An arginine, flanked by a leucine and an aspartate in a helix, sits amid the binding site on our target, a DUF2635 domain-containing protein from Alphaproteobacteria. The binder is an antibody Fv, numbered sequentially along each chain. Every structure and outcome here comes from prediction, with no experiment behind it.

Target: MTNFFLKPALGADGAPVLVRDPETHVPLSALGEWKQAVPYWMRRLRDGDVIDATPVADAVDRPRKRRPEPTAD

Starting design: VH: EVQLLESGGGLVQPGGSLRLSCAASGFTFSSYDMNWVRQAPGKGLEWVSSISSNSSRIYYADSVKGRFTISRDNSKNTLYLQMNSLRAEDTAVYYCAGENEYLAMDVWGQGTTVTVSS VL: DIQMTQSPSSLSASVGDRVTITCRSSQRIIISLNWYQQKPGKAPKLLIFVASTLQSGVPSRFRGSGSETDFTLTISGLQPEDSATYYCQQAISQTQTFGGGTKVEIK

That arginine is Arg46, and it forms a salt bridge with heavy-chain Glu99. Nearby, heavy-chain Asp33 pairs with target Arg43, and heavy-chain Arg57 with target Asp47 and Asp49. The light chain covers target Phe4 and Leu45. Each round is compared with the baseline, the best design so far.

Q: What do heavy-chain p.Asp33Ser and light-chain p.Arg28Leu/p.Ile30Val do?

A: Predicted affinity decreases. Heavy-chain Ser33 reduces the salt bridge with target Arg43 to a hydrogen bond, light-chain Leu28 cannot pair with target Asp52, and the binder shifts. Light-chain Val30 still meets target Phe4, so the lost charges are the likelier cause.

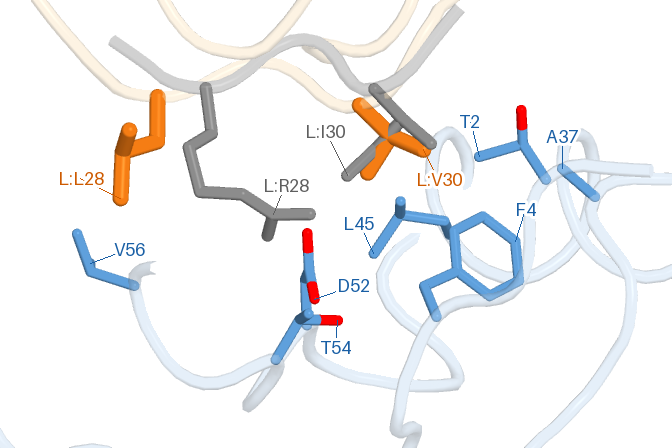
Light-chain p.Arg28Leu/p.Ile30Val near target Phe4 and Asp52, with old side chains gray, new ones orange and target residues blue. Each close-up shows one of several predicted models, with close polar atoms joined by dashes; the description keeps to bonds found in a majority of the models.

Q: How about light-chain p.Ile30Phe/p.Ile31Trp/p.Gln94Asp?

A: The modelled interface deteriorates sharply, leaving no reliable placement. The CDR-L1 isoleucines had rested against target Phe4, Thr2 and Ala37, and light-chain Gln94 had bonded to the target's Arg46 backbone. Two adjacent rings may be too bulky, but the cause is uncertain.

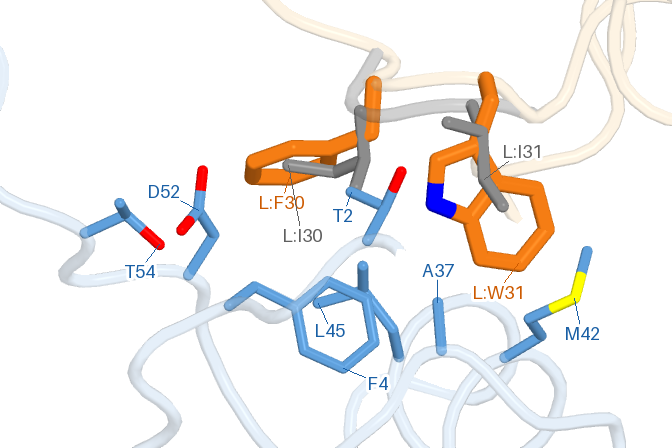
Light-chain p.Ile30Phe/p.Ile31Trp beside target Thr2, Phe4 and Ala37.

Q: What follows from heavy-chain p.Glu101Tyr/p.Tyr102Phe with light-chain p.Ile30Tyr?

A: The design ranks higher and becomes the baseline. Light-chain Tyr30 extends beyond target Phe4 to Thr2, Ala37 and Asp52, offering a ring for nonpolar surface and a hydroxyl for the aspartate. In CDR-H3, Tyr101 lies against target Arg43 and bonds to it through the backbone, while Phe102 keeps the contact with target Pro39. Either tyrosine could offset light-chain Arg28's lost salt bridge.

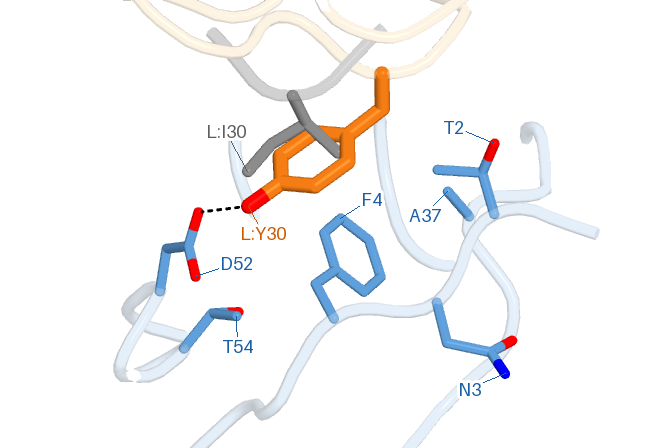
Light-chain p.Ile30Tyr among target Thr2, Phe4, Ala37 and Asp52.

Q: And heavy-chain p.Tyr101Arg with light-chain p.Ile31Asp/p.Ser93Thr?

A: This variant is predicted to bind more weakly. Heavy-chain Arg101 only grazes target Arg43, and light-chain Asp31 gives up the isoleucine's packing against target Met42. Placing a positive charge near an arginine and an acid near a methionine plausibly hurts.

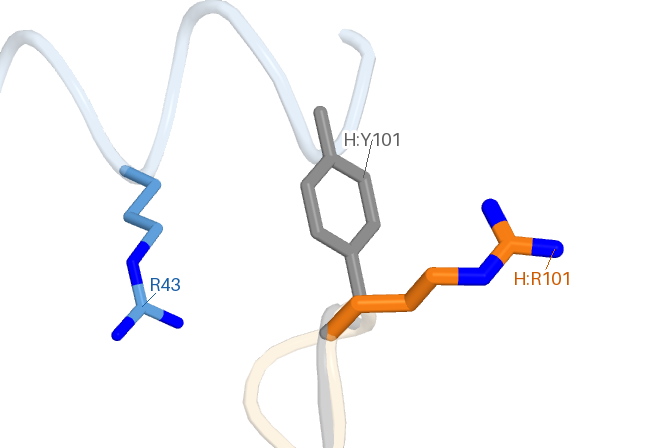
Heavy-chain p.Tyr101Arg near target Arg43, with the old binder laid onto the new pose.

Q: What comes of light-chain p.Tyr30Phe/p.Ala91Gln/p.Ile92Leu?

A: Predicted affinity decreases steeply. Light-chain Phe30 lacks the hydroxyl that bonded to target Asp52, and it loses target Thr2 and Ala37. In CDR-L3, Leu92 keeps target Leu45 but not Met42, and Gln94 and Gln96 let go of target Arg46. Both hydroxyl and side-chain shape may matter.

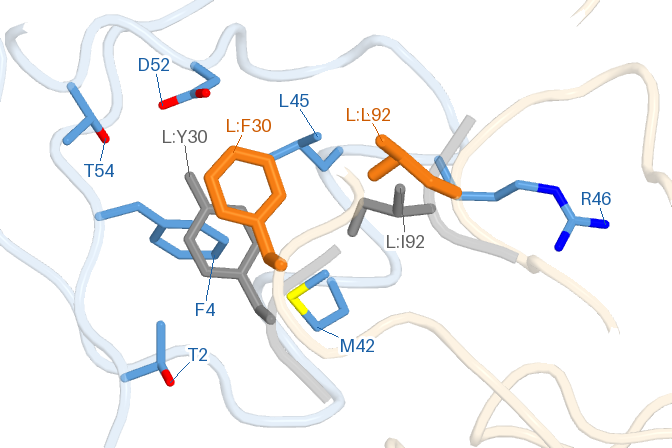
Light-chain p.Tyr30Phe/p.Ile92Leu near target Phe4, Met42, Leu45 and Asp52.

Q: How does heavy-chain p.Tyr101Ile fare with light-chain p.Ser93Glu/p.Gln96Arg?

A: The modelled interface improves, and all three substitutions enter the baseline. Local contacts explain little: heavy-chain Ile101 loses target Arg43, light-chain Glu93 hardly reaches the target, and light-chain Arg96 sits against the like-charged target Arg46. The benefit may be indirect, since heavy-chain Asp33 adds a salt bridge to target Arg46 and light-chain Arg28 regains target Asp52.

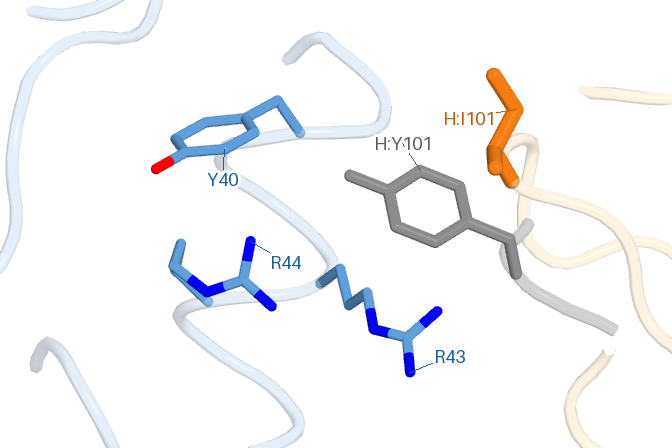
Heavy-chain p.Tyr101Ile beside target Tyr40, Arg43 and Arg44.

Q: What about heavy-chain p.Ile101Tyr/p.Leu103Tyr with light-chain p.Glu93Ser?

A: The design ranks far lower. Heavy-chain Tyr101 recovers target Arg43, while Tyr103 leaves target Met42, where the leucine lay, and reaches Arg46 and Asp47. The binder shifts, and heavy-chain Asp33 and light-chain Arg28 lose their salt bridges, probably outweighing the new contacts.

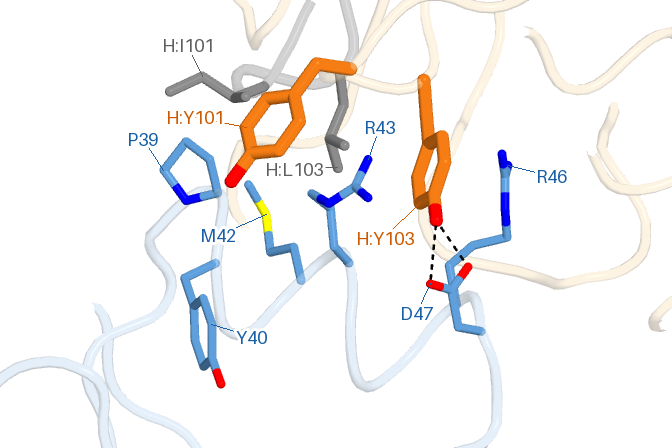
Heavy-chain p.Ile101Tyr/p.Leu103Tyr near target Met42, Arg43, Arg46 and Asp47.

Q: And heavy-chain p.Ile101Tyr/p.Leu103Tyr with light-chain p.Arg96Gln?

A: The combination is predicted to destabilize the complex greatly. Light-chain Gln96 removes the like charge beside target Arg46, but the tyrosines settle as before. The binder again moves, heavy-chain Asp33 loses both arginines, and heavy-chain Arg57 loses target Asp49. The repeat suggests the paired rings fit poorly in this version of the loop.

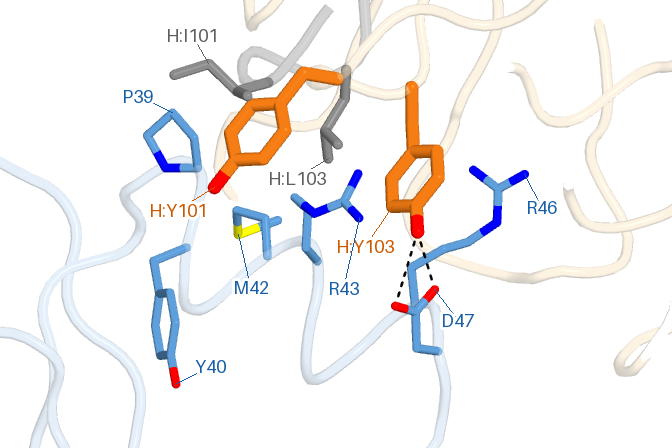
Heavy-chain p.Ile101Tyr/p.Leu103Tyr near target Pro39, Arg43, Arg46 and Asp47.

Q: What happens with light-chain p.Arg28Thr/p.Ile31Ser/p.Ser32Leu?

A: The variant is predicted to bind much more weakly. Light-chain Thr28 drops the arginine's bonds to target Asp52 and the Asn3 backbone, and Ser31 loses target Met42. Light-chain Leu32 touches that methionine, as the serine already did. The shorter side chains at 28 and 31 apparently cannot span the gap.

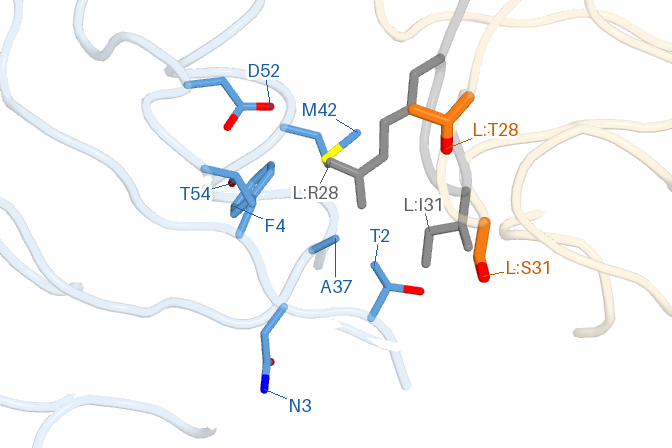
Light-chain p.Arg28Thr/p.Ile31Ser near target Asn3, Met42 and Asp52.

Q: Where do heavy-chain p.Phe102Met/p.Leu103Tyr and light-chain p.Val50Gly lead?

A: The design ranks much lower, with no dependable docking arrangement. Heavy-chain Phe102 and Leu103 had covered target Pro39, Met42 and Arg43, with light-chain Val50 at the fringe. Changing all three may undo that nonpolar fit.

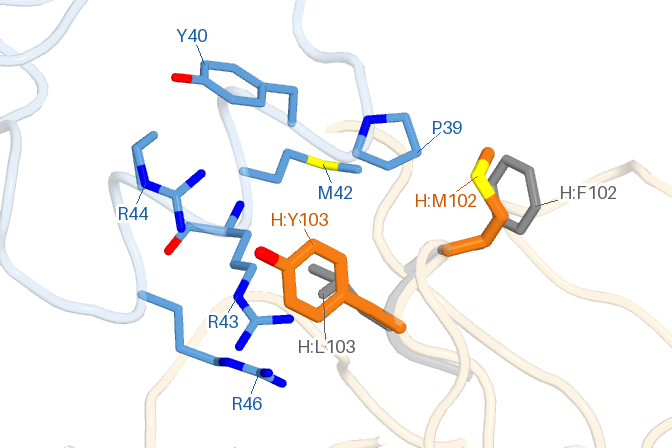
Heavy-chain p.Phe102Met/p.Leu103Tyr, laid onto the earlier pose, near target Pro39, Met42 and Arg43.

Q: What do heavy-chain p.Asp33Phe/p.Ile101Thr and light-chain p.Val50Gly bring?

A: Predicted affinity decreases markedly, and the binder's position becomes uncertain. Phenylalanine cannot replace heavy-chain Asp33's salt bridges to target Arg43 and Arg46. That is the obvious suspect, although the lightly engaged positions may contribute, and light-chain Gly50 also featured in the previous round.

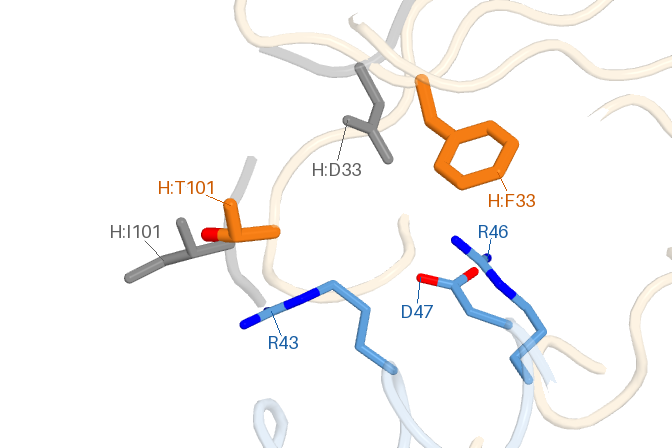
Heavy-chain p.Asp33Phe/p.Ile101Thr with target Arg43, Arg46 and Asp47.

Q: How about heavy-chain p.Ile101Tyr/p.Leu103Tyr/p.Ala104Gly?

A: This design is predicted to bind more tightly and takes over as the baseline. Heavy-chain Tyr101 now lies against target Pro39, Tyr40 and Arg43, hydrogen-bonds to Arg44, and makes backbone bonds to Arg43 and Arg46. Heavy-chain Tyr103 moves to target Pro39, while Phe102 spreads over target Met42, Arg43 and Arg46. The salt bridges survive.

Heavy-chain Gly104 makes no lasting contact. Since the same tyrosines fared badly alongside Ala104, glycine's flexibility probably lets CDR-H3 seat the rings differently, though those rounds also carried light-chain substitutions.

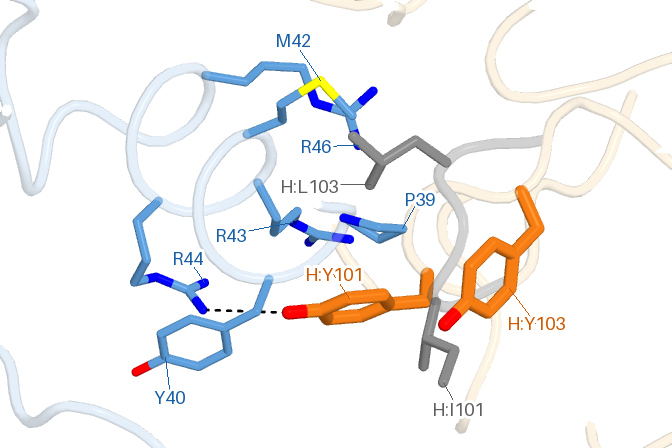
Heavy-chain p.Ile101Tyr/p.Leu103Tyr along target Pro39, Tyr40, Arg43 and Arg44.

Q: What results from heavy-chain p.Arg57Pro/p.Tyr101Val with light-chain p.Tyr30Gln?

A: The modelled interface deteriorates badly, and no trustworthy complex emerges. Proline removes heavy-chain Arg57's salt bridges to target Asp47 and Asp49, while the other substitutions strip rings from the target's helix and Phe4 patch. Their separate costs are unknown.

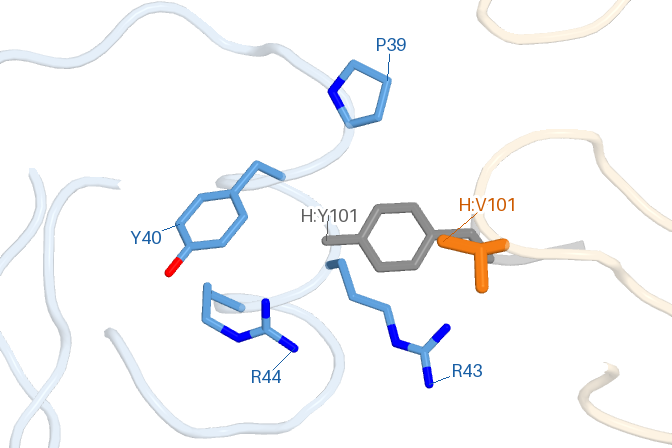
Heavy-chain p.Tyr101Val, laid onto the earlier pose, near target Pro39, Tyr40, Arg43 and Arg44.

Q: And heavy-chain p.Tyr103Leu with light-chain p.Tyr30Arg/p.Val50Pro?

A: The variant ranks far lower. Light-chain Arg30 forms a salt bridge with target Asp52 but abandons Thr2, Ala37 and Leu45. Heavy-chain Leu103 and light-chain Pro50 both meet target Met42. The binder shifts and heavy-chain Tyr101 loses much of its hold on the helix, which the new charge pair seemingly cannot repay.

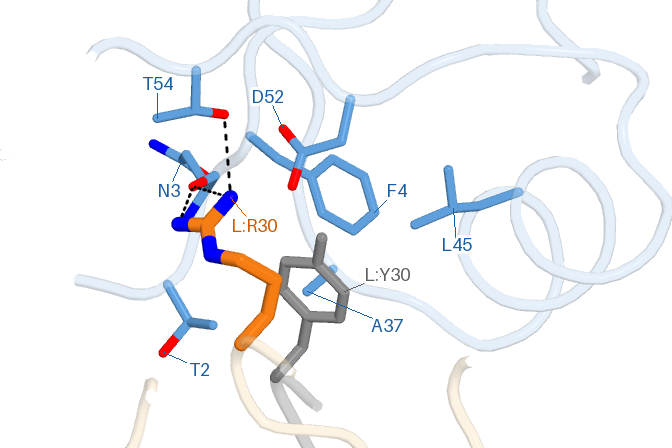
Light-chain p.Tyr30Arg near target Asn3, Phe4, Asp52 and Thr54.

Q: What about heavy-chain p.Tyr101Leu/p.Phe102Asp with light-chain p.Tyr30Phe?

A: These substitutions are predicted to destabilize the complex severely, leaving its geometry unresolved. Heavy-chain Leu101 has no hydroxyl for hydrogen bonding, and neither does light-chain Phe30. Heavy-chain Asp102 might suit the target's arginines, but it probably cannot replace a ring lying across target Pro39 and Met42.

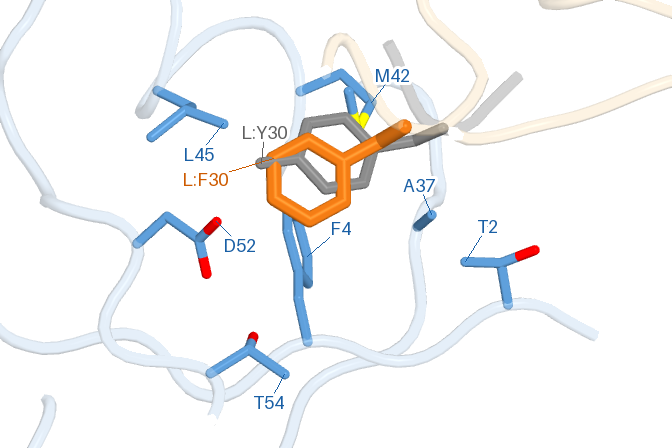
Light-chain p.Tyr30Phe near target Phe4, Leu45 and Asp52.

The best design is the round 12 baseline, which ranks far above the start and has a confidently predicted interface. It carries heavy-chain p.Glu101Tyr/p.Tyr102Phe/p.Leu103Tyr/p.Ala104Gly and light-chain p.Ile30Tyr/p.Ser93Glu/p.Gln96Arg.

Final design: VH: EVQLLESGGGLVQPGGSLRLSCAASGFTFSSYDMNWVRQAPGKGLEWVSSISSNSSRIYYADSVKGRFTISRDNSKNTLYLQMNSLRAEDTAVYYCAGENYFYGMDVWGQGTTVTVSS VL: DIQMTQSPSSLSASVGDRVTITCRSSQRIYISLNWYQQKPGKAPKLLIFVASTLQSGVPSRFRGSGSETDFTLTISGLQPEDSATYYCQQAIEQTRTFGGGTKVEIK

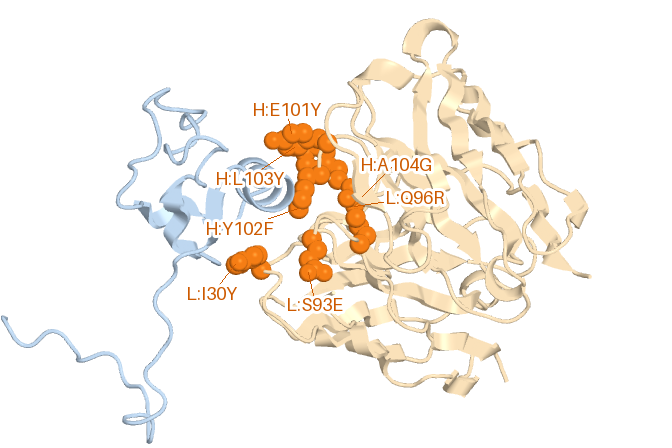
The final complex, with the target pale blue, the binder pale orange and side chains that differ from the start as orange spheres.

Although no substitution is tested alone, the predictions favor aromatic packing framed by complementary charges. On the heavy chain, that means acids at 33 and 99 for target Arg43 and Arg46, arginine at 57 for target Asp47 and Asp49, and rings at 101 to 103 along the helix, followed by glycine.

On the light chain, they favor arginine at 28 for target Asp52, tyrosine at 30 for Phe4 and Asp52, and isoleucines at 31 and 92 around target Met42 and Leu45. Light-chain Ala91, Gln94 and Arg96 surround target Arg46. The predictions argue against removing the charge partners, putting small polar residues at light-chain 31, or pairing tyrosines at heavy-chain 101 and 103 while 104 remains alanine.